Scientist: The target is translation initiation factor 5A from a Candidatus Bathyarchaeota archaeon: MSYKISKVGDLREGSYAIVNDEPSEIVSIQKSKPGKHGSAKFRCVAVSLFDGRKQSFVSSTDQNIQIPIVDKRSGQVVSKGPGSVQLMDLETYEIFDVALPDKEEMANKLEAGKEVEYWNIMDRIKIQRVKN

The starting design is a 65-residue minibinder: DDDAEEEEQENQYYRLYQLMRRIEQQIEKRMEAGKFNPRLMELEEVYERLADQILELEEEMRRRR

Structure prediction before any mutation:
Amino acid sequence: MSYKISKVGDLREGSYAIVNDEPSEIVSIQKSKPGKHGSAKFRCVAVSLFDGRKQSFVSSTDQNIQIPIVDKRSGQVVSKGPGSVQLMDLETYEIFDVALPDKEEMANKLEAGKEVEYWNIMDRIKIQRVKN
Amino acid sequence: DDDAEEEEQENQYYRLYQLMRRIEQQIEKRMEAGKFNPRLMELEEVYERLADQILELEEEMRRRR
Repeated sequence: MSYKISKVGDLREGSYAIVNDEPSEIVSIQKSKPGKHGSAKFRCVAVSLFDGRKQSFVSSTDQNIQIPIVDKRSGQVVSKGPGSVQLMDLETYEIFDVALPDKEEMANKLEAGKEVEYWNIMDRIKIQRVKN
Repeated sequence: DDDAEEEEQENQYYRLYQLMRRIEQQIEKRMEAGKFNPRLMELEEVYERLADQILELEEEMRRRR
């Protein structure tokens, strides 16, 4: 299962949510007072977990929203290519390619034998940090 | 500093050796369980590449004075 259902009203800054099919982190929540005819609303700003782009949305606090399941895993670099690394998951021993991170500091630390924490979110991979 | 470079080379050697040993143990477990699938063949290919890299690194380390 790649996501679960929650209510918009349960979101907090730092919560994850799927916004327009993009897994994102909620970085700002502005509450609006309900009018005589409506329920409370949140105005949220979300930042993509993958490309860092910001989106905003307004929703009733009673409305459903999808929460991505973030699968935090450990891997080890098997090899490093011109634009990618080959990782091996340390629990399943599955081997797969991941594009090198845009952050040059992290990309430079990646070399065969290094252990990493990576996230699997809706079958997309993000290397979070290089372990010593 | 030559000592710092030697220490890093030794650290790389141990990391690669650890990786190779992990893969070897997994290969043995899969063979023992009768799991002969493409994943096992992939592990064997990676193991052989690592073994070659490790042998090359060992030779480099022997050449140092």

Where do they meet?

Colleague: Two binder helices lie across target strands bearing Q76, V78, M88, Y93, E94, I95 and E115, and reach a loop at E111 and A112. All structures and binding effects here are inferred by computation, not observed.

Scientist: The starting design is our reference. Round 1 makes Q18K and R22Y in helix 1. Both old residues hydrogen-bond to target Q76, and R22 also touches L90 and forms a salt bridge with E115. Does this hurt or help?

Colleague: It hurts predicted binding badly, and no reliable pose emerges. Tyrosine cannot replace arginine's charge, so losing the salt bridge is a plausible cause.

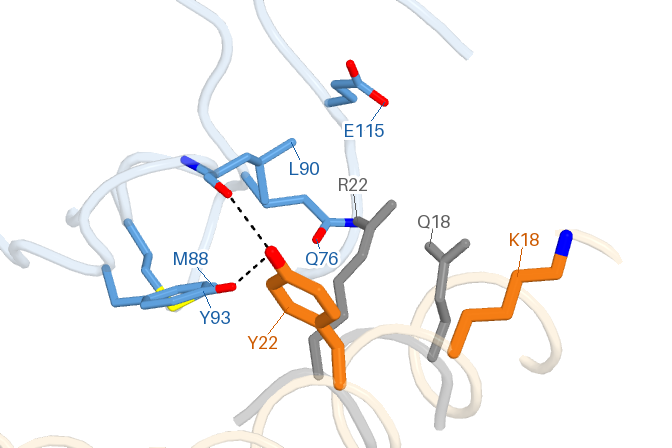
R22Y and Q18K near target Q76 and E115, with old side chains gray, new ones orange and target residues blue. These views use one predicted model apiece and draw its polar contacts as dashes; some don't hold up in repeat predictions, and the text doesn't count them.

Scientist: Round 2 makes Q26M in helix 1 and R39W in helix 2. The old residues rest against target Y93 and E94, respectively. Tighter, looser or the same?

Colleague: Much looser, as modelled. Both keep their partners, so contacts alone don't explain it. Removing a positive charge beside acidic E94 may contribute.

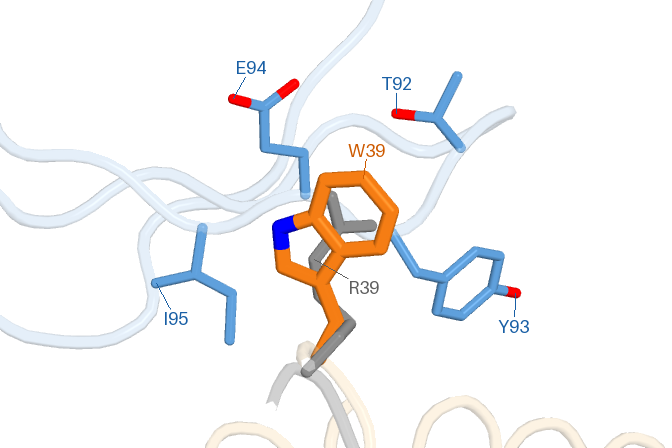
R39W beside target Y93, E94 and I95.

Scientist: Round 3 pairs R22Y with R39K, replacing the arginines next to target E115 and E94. Is this a worse binder than the reference?

Colleague: Yes, it is predicted to bind far worse, with no dependable placement. Lysine preserves the charge at 39, which casts suspicion on R22Y, though neither substitution is tested alone.

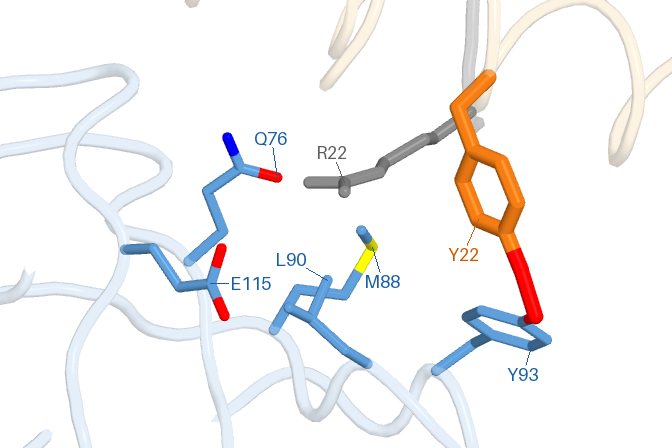
R22Y among target Q76, L90 and E115.

Scientist: Round 4 combines Q18K with E42Q in helix 2. Q18 hydrogen-bonds to target Q76, and E42 leans on I95. Help or harm?

Colleague: Neither, by prediction, so the reference stays. Q42 still touches I95, K18 has no lasting partner, and binder R22 and R39 gain contact with target Y93. The Q18 hydrogen bond looks dispensable, further implicating R22Y in round 1.

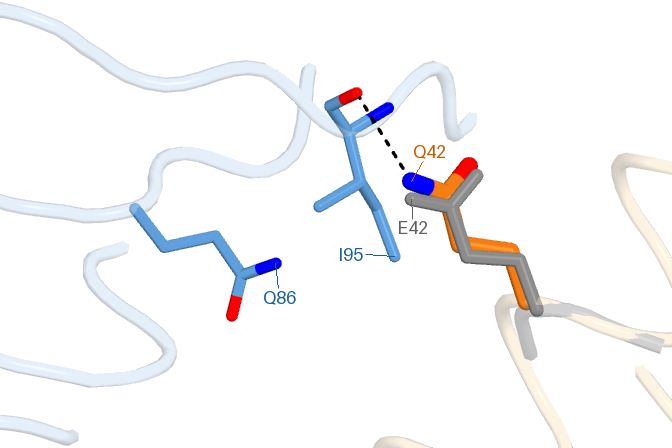
E42Q near target Q86 and I95.

Scientist: Round 5 makes Q12F and R39F. Q12, in helix 1, hydrogen-bonds to the backbone of target A112, while R39 lies against E94. Your verdict?

Colleague: Far looser in the prediction, and the binder's position is uncertain. Phenylalanine offers neither a side-chain hydrogen bond nor a charge, so either substitution could be responsible.

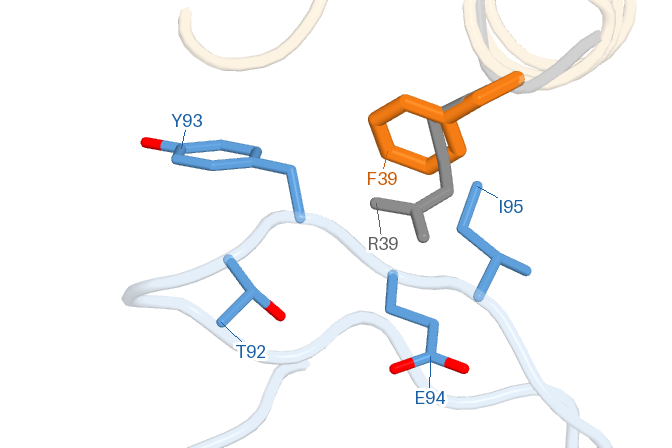
R39F beside target Y93, E94 and I95.

Scientist: Round 6 makes L43Y and E58Q in helix 2. L43 grazes target Y93 and I95, and E58 has no regular target partner. Does it bind worse?

Colleague: No, it is expected to bind better, and both substitutions enter the reference. Y43 hydrogen-bonds to Y93's backbone and sits against I95. Binder L19 and R22 gain contact with target V78 and M88, respectively, and R39 forms a salt bridge with E94. Tyrosine's longer reach and hydroxyl offer a likely explanation, although E58Q may contribute.

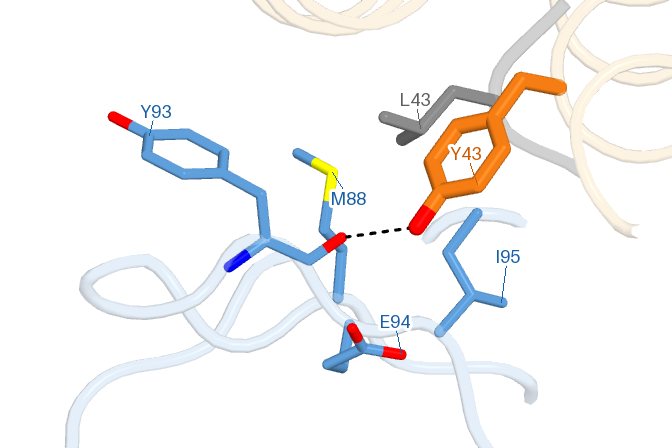
L43Y near target M88, Y93 and I95.

Scientist: Round 7 makes Q12M and R22L. Q12 bonds to target A112's backbone, while R22 engages Q76, M88, L90, Y93 and E115. Does that hurt or help?

Colleague: It hurts computed binding greatly. M12 touches target E111 instead, L22 retains only M88, and binder Q18 loses its bond to Q76. Nonpolar contact apparently cannot replace these polar links.

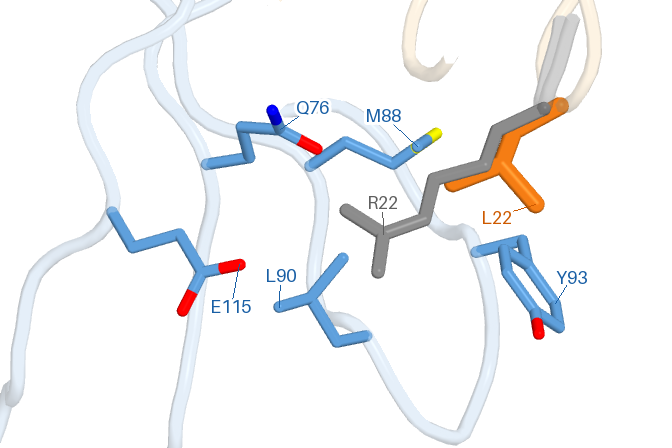
R22L among target Q76, M88 and E115.

Scientist: Round 8 makes E8R and R15V in helix 1. E8 sits near the similarly charged target E111. R15 forms a salt bridge with E111 and touches G113 and the positive K114. Tighter, looser or unchanged?

Colleague: Much looser, the prediction says. R8 finds no stable partner, and V15 keeps only G113. Losing the salt bridge and arginine's reach probably outweighs any relief from charge repulsion.

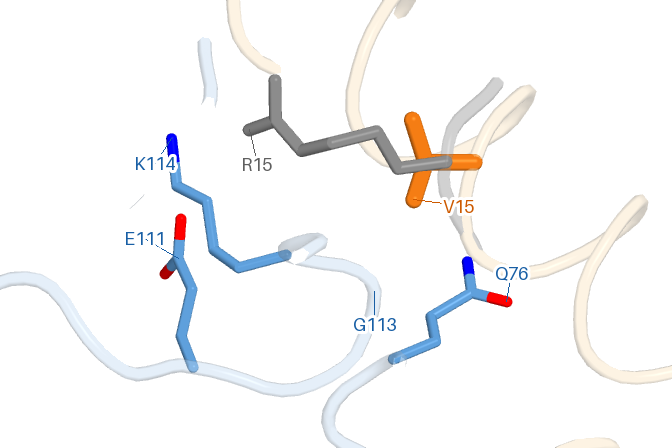
R15V near target E111, G113 and K114.

Scientist: Round 9 makes Q26L and R39L. Q26 touches target Y93, while R39 pairs with E94 and hydrogen-bonds to I95's backbone. Is the result a poorer binder?

Colleague: Yes, far poorer as modelled. L26 keeps Y93 and adds target M88, but L39 only brushes the strand, and binder Q18 loses its bond to Q76. The added packing seems too little to cover the polar losses.

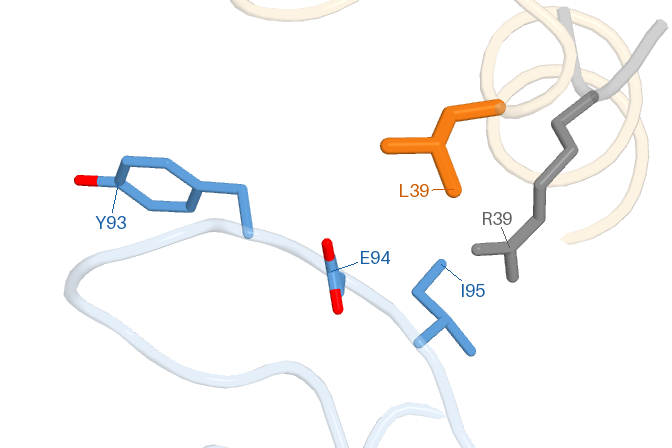
R39L beside target Y93, E94 and I95.

Scientist: Round 10 makes R49E and Q53M in helix 2. R49 hydrogen-bonds to target Q86, and Q53 scarcely reaches A112. Helpful or harmful?

Colleague: Harmful to predicted binding. M53 settles against A112, but E49 disengages and binder R39 loses its salt bridge with target E94. Those losses may outweigh methionine's contact.

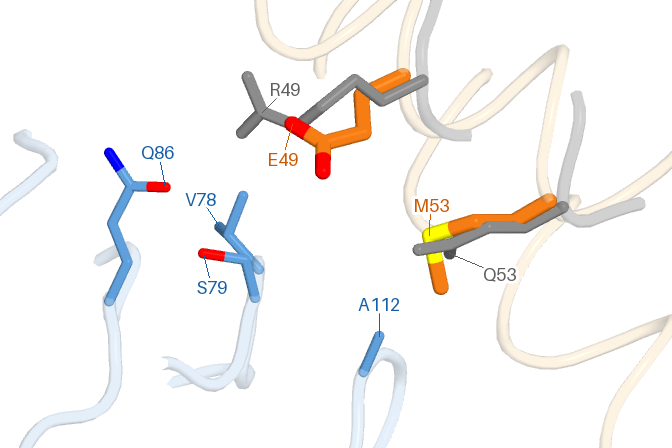
R49E and Q53M near target Q86 and A112.

Scientist: Round 11 makes L16F in helix 1 and L50M in helix 2. L16 rests on target A112, and L50 skims V78. What is the verdict?

Colleague: Far looser by prediction, without a trustworthy pose. Phenylalanine might crowd the target loop, but there are no contacts to confirm that.

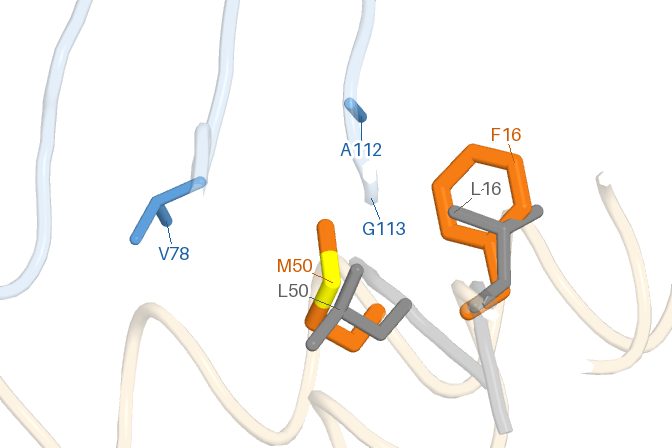
L16F and L50M near target V78, A112 and G113.

Scientist: Round 12 makes Q12R and R39E. The old residues bond to the target backbone at A112 and I95, and R39 also pairs with E94. Is binding worse?

Colleague: Yes, it is computed to be far worse, and the placement is unresolved. E39 would likely repel E94, and R12 may be too long for glutamine's backbone bond.

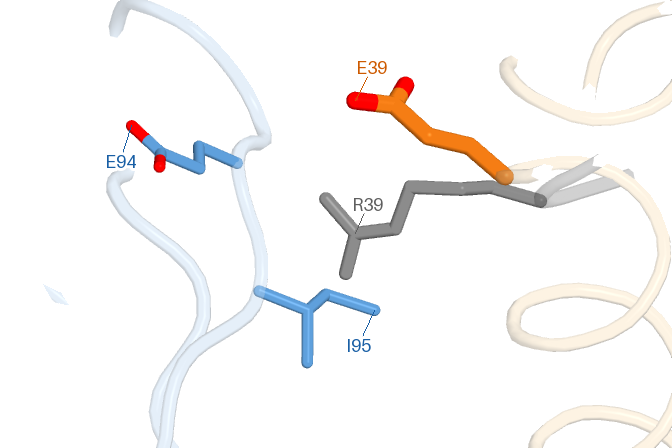
R39E beside target E94 and I95.

Scientist: Round 13 makes R39Y and R49Q, replacing the arginine that holds target E94 and I95 and the one that bonds to Q86. Does it help or hurt?

Colleague: It hurts modelled binding. Neither new residue keeps a consistent target contact, suggesting that polarity alone cannot stand in for arginine's length and charge.

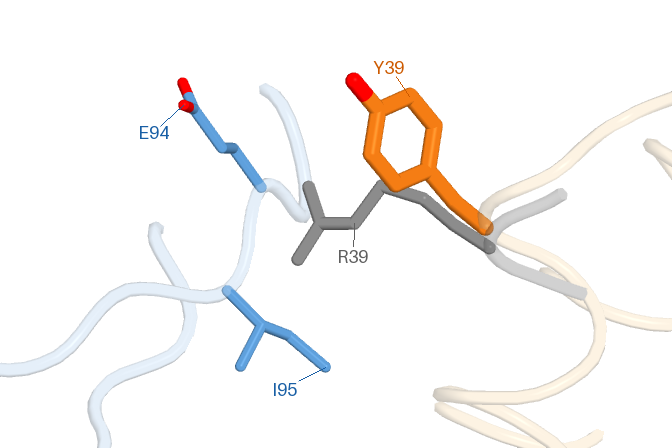
R39Y beside target E94 and I95.

Scientist: Round 14 makes M20K in helix 1 and L55A in helix 2. Neither old residue has a lasting target contact. Tighter, looser or the same?

Colleague: Tighter, as predicted, and both join the reference. The new residues don't engage the target either, so contacts leave the gain unexplained.

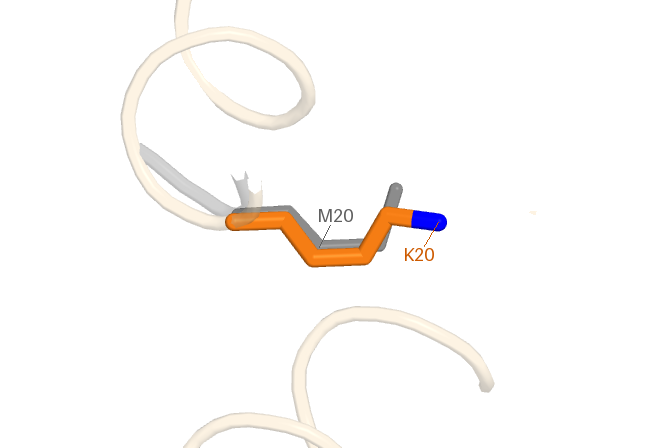
M20K, with no target residue close enough to draw.

Scientist: Round 15 makes I23F in helix 1 and L50K in helix 2. I23 lightly touches target M88 and I95, and L50 grazes V78. Is this binder worse?

Colleague: Yes, its expected binding is far worse, with no convincing pose. A bulky ring or a charge beside this hydrophobic patch could disturb packing, including that between the helices.

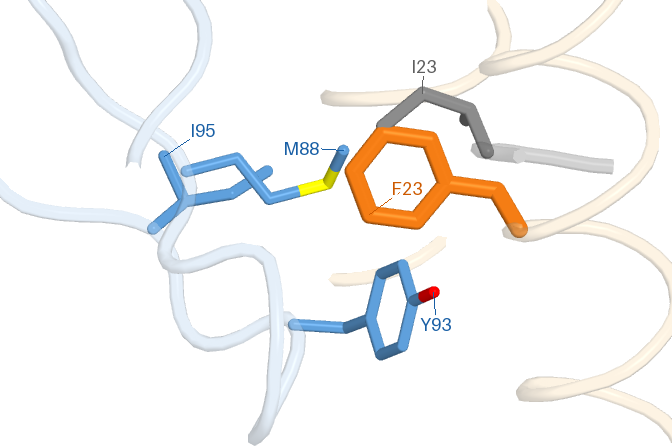
I23F laid onto the earlier design's pose, near target M88, Y93 and I95.

Scientist: Round 16 makes Q9L and E32N in helix 1, where neither old residue steadily touches the target. Help or harm?

Colleague: Neither, as predicted binding is about the same, and the reference stays. Both positions remain unengaged, which probably explains the tolerance.

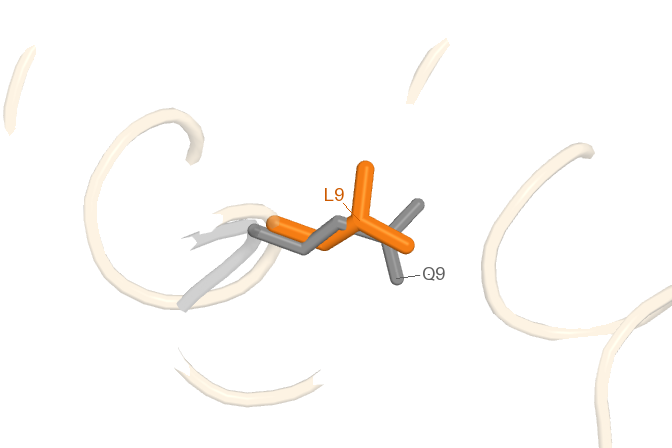
Q9L, with no target residue close enough to draw.

Scientist: Which design is best overall?

Colleague: The one carrying M20K, L43Y, L55A and E58Q, with a confidently modelled interface and far better predicted binding than the start: DDDAEEEEQENQYYRLYQLKRRIEQQIEKRMEAGKFNPRLMEYEEVYERLADQIAELQEEMRRRR

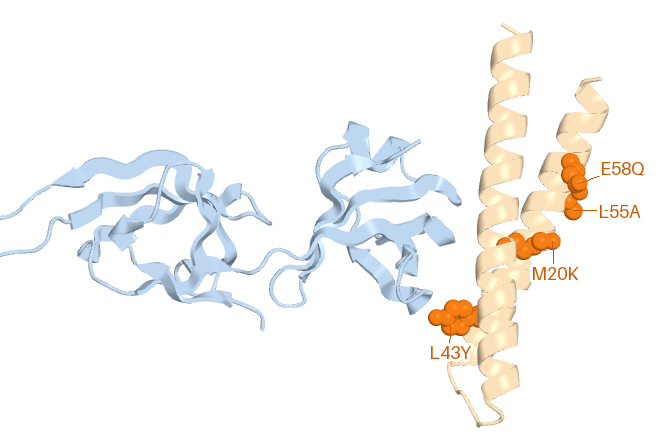
The final complex, with the target pale blue, the binder pale orange and side chains that differ from the start as orange spheres.

Scientist: What does this target want from a binder?

Colleague: The predictions favor arginines facing its glutamates: binder R15 at E111, R22 at E115, and R30 and R39 at E94. R22 also bonds to target Q76 and lies against M88, L90 and Y93. They favor side chains that hydrogen-bond to the target backbone too: Q12 to A112, R39 to I95 and Y43 to Y93. Modest aliphatic residues supply packing, with binder L16 on A112, and L19 and V46 on V78.

Because substitutions come in pairs, individual credit is uncertain. Still, the predictions argue against replacing binder Q12, R15, R22 or R39, trading polar links for extra hydrophobic contact, or putting aromatic rings at 16 and 23 or longer side chains at 50.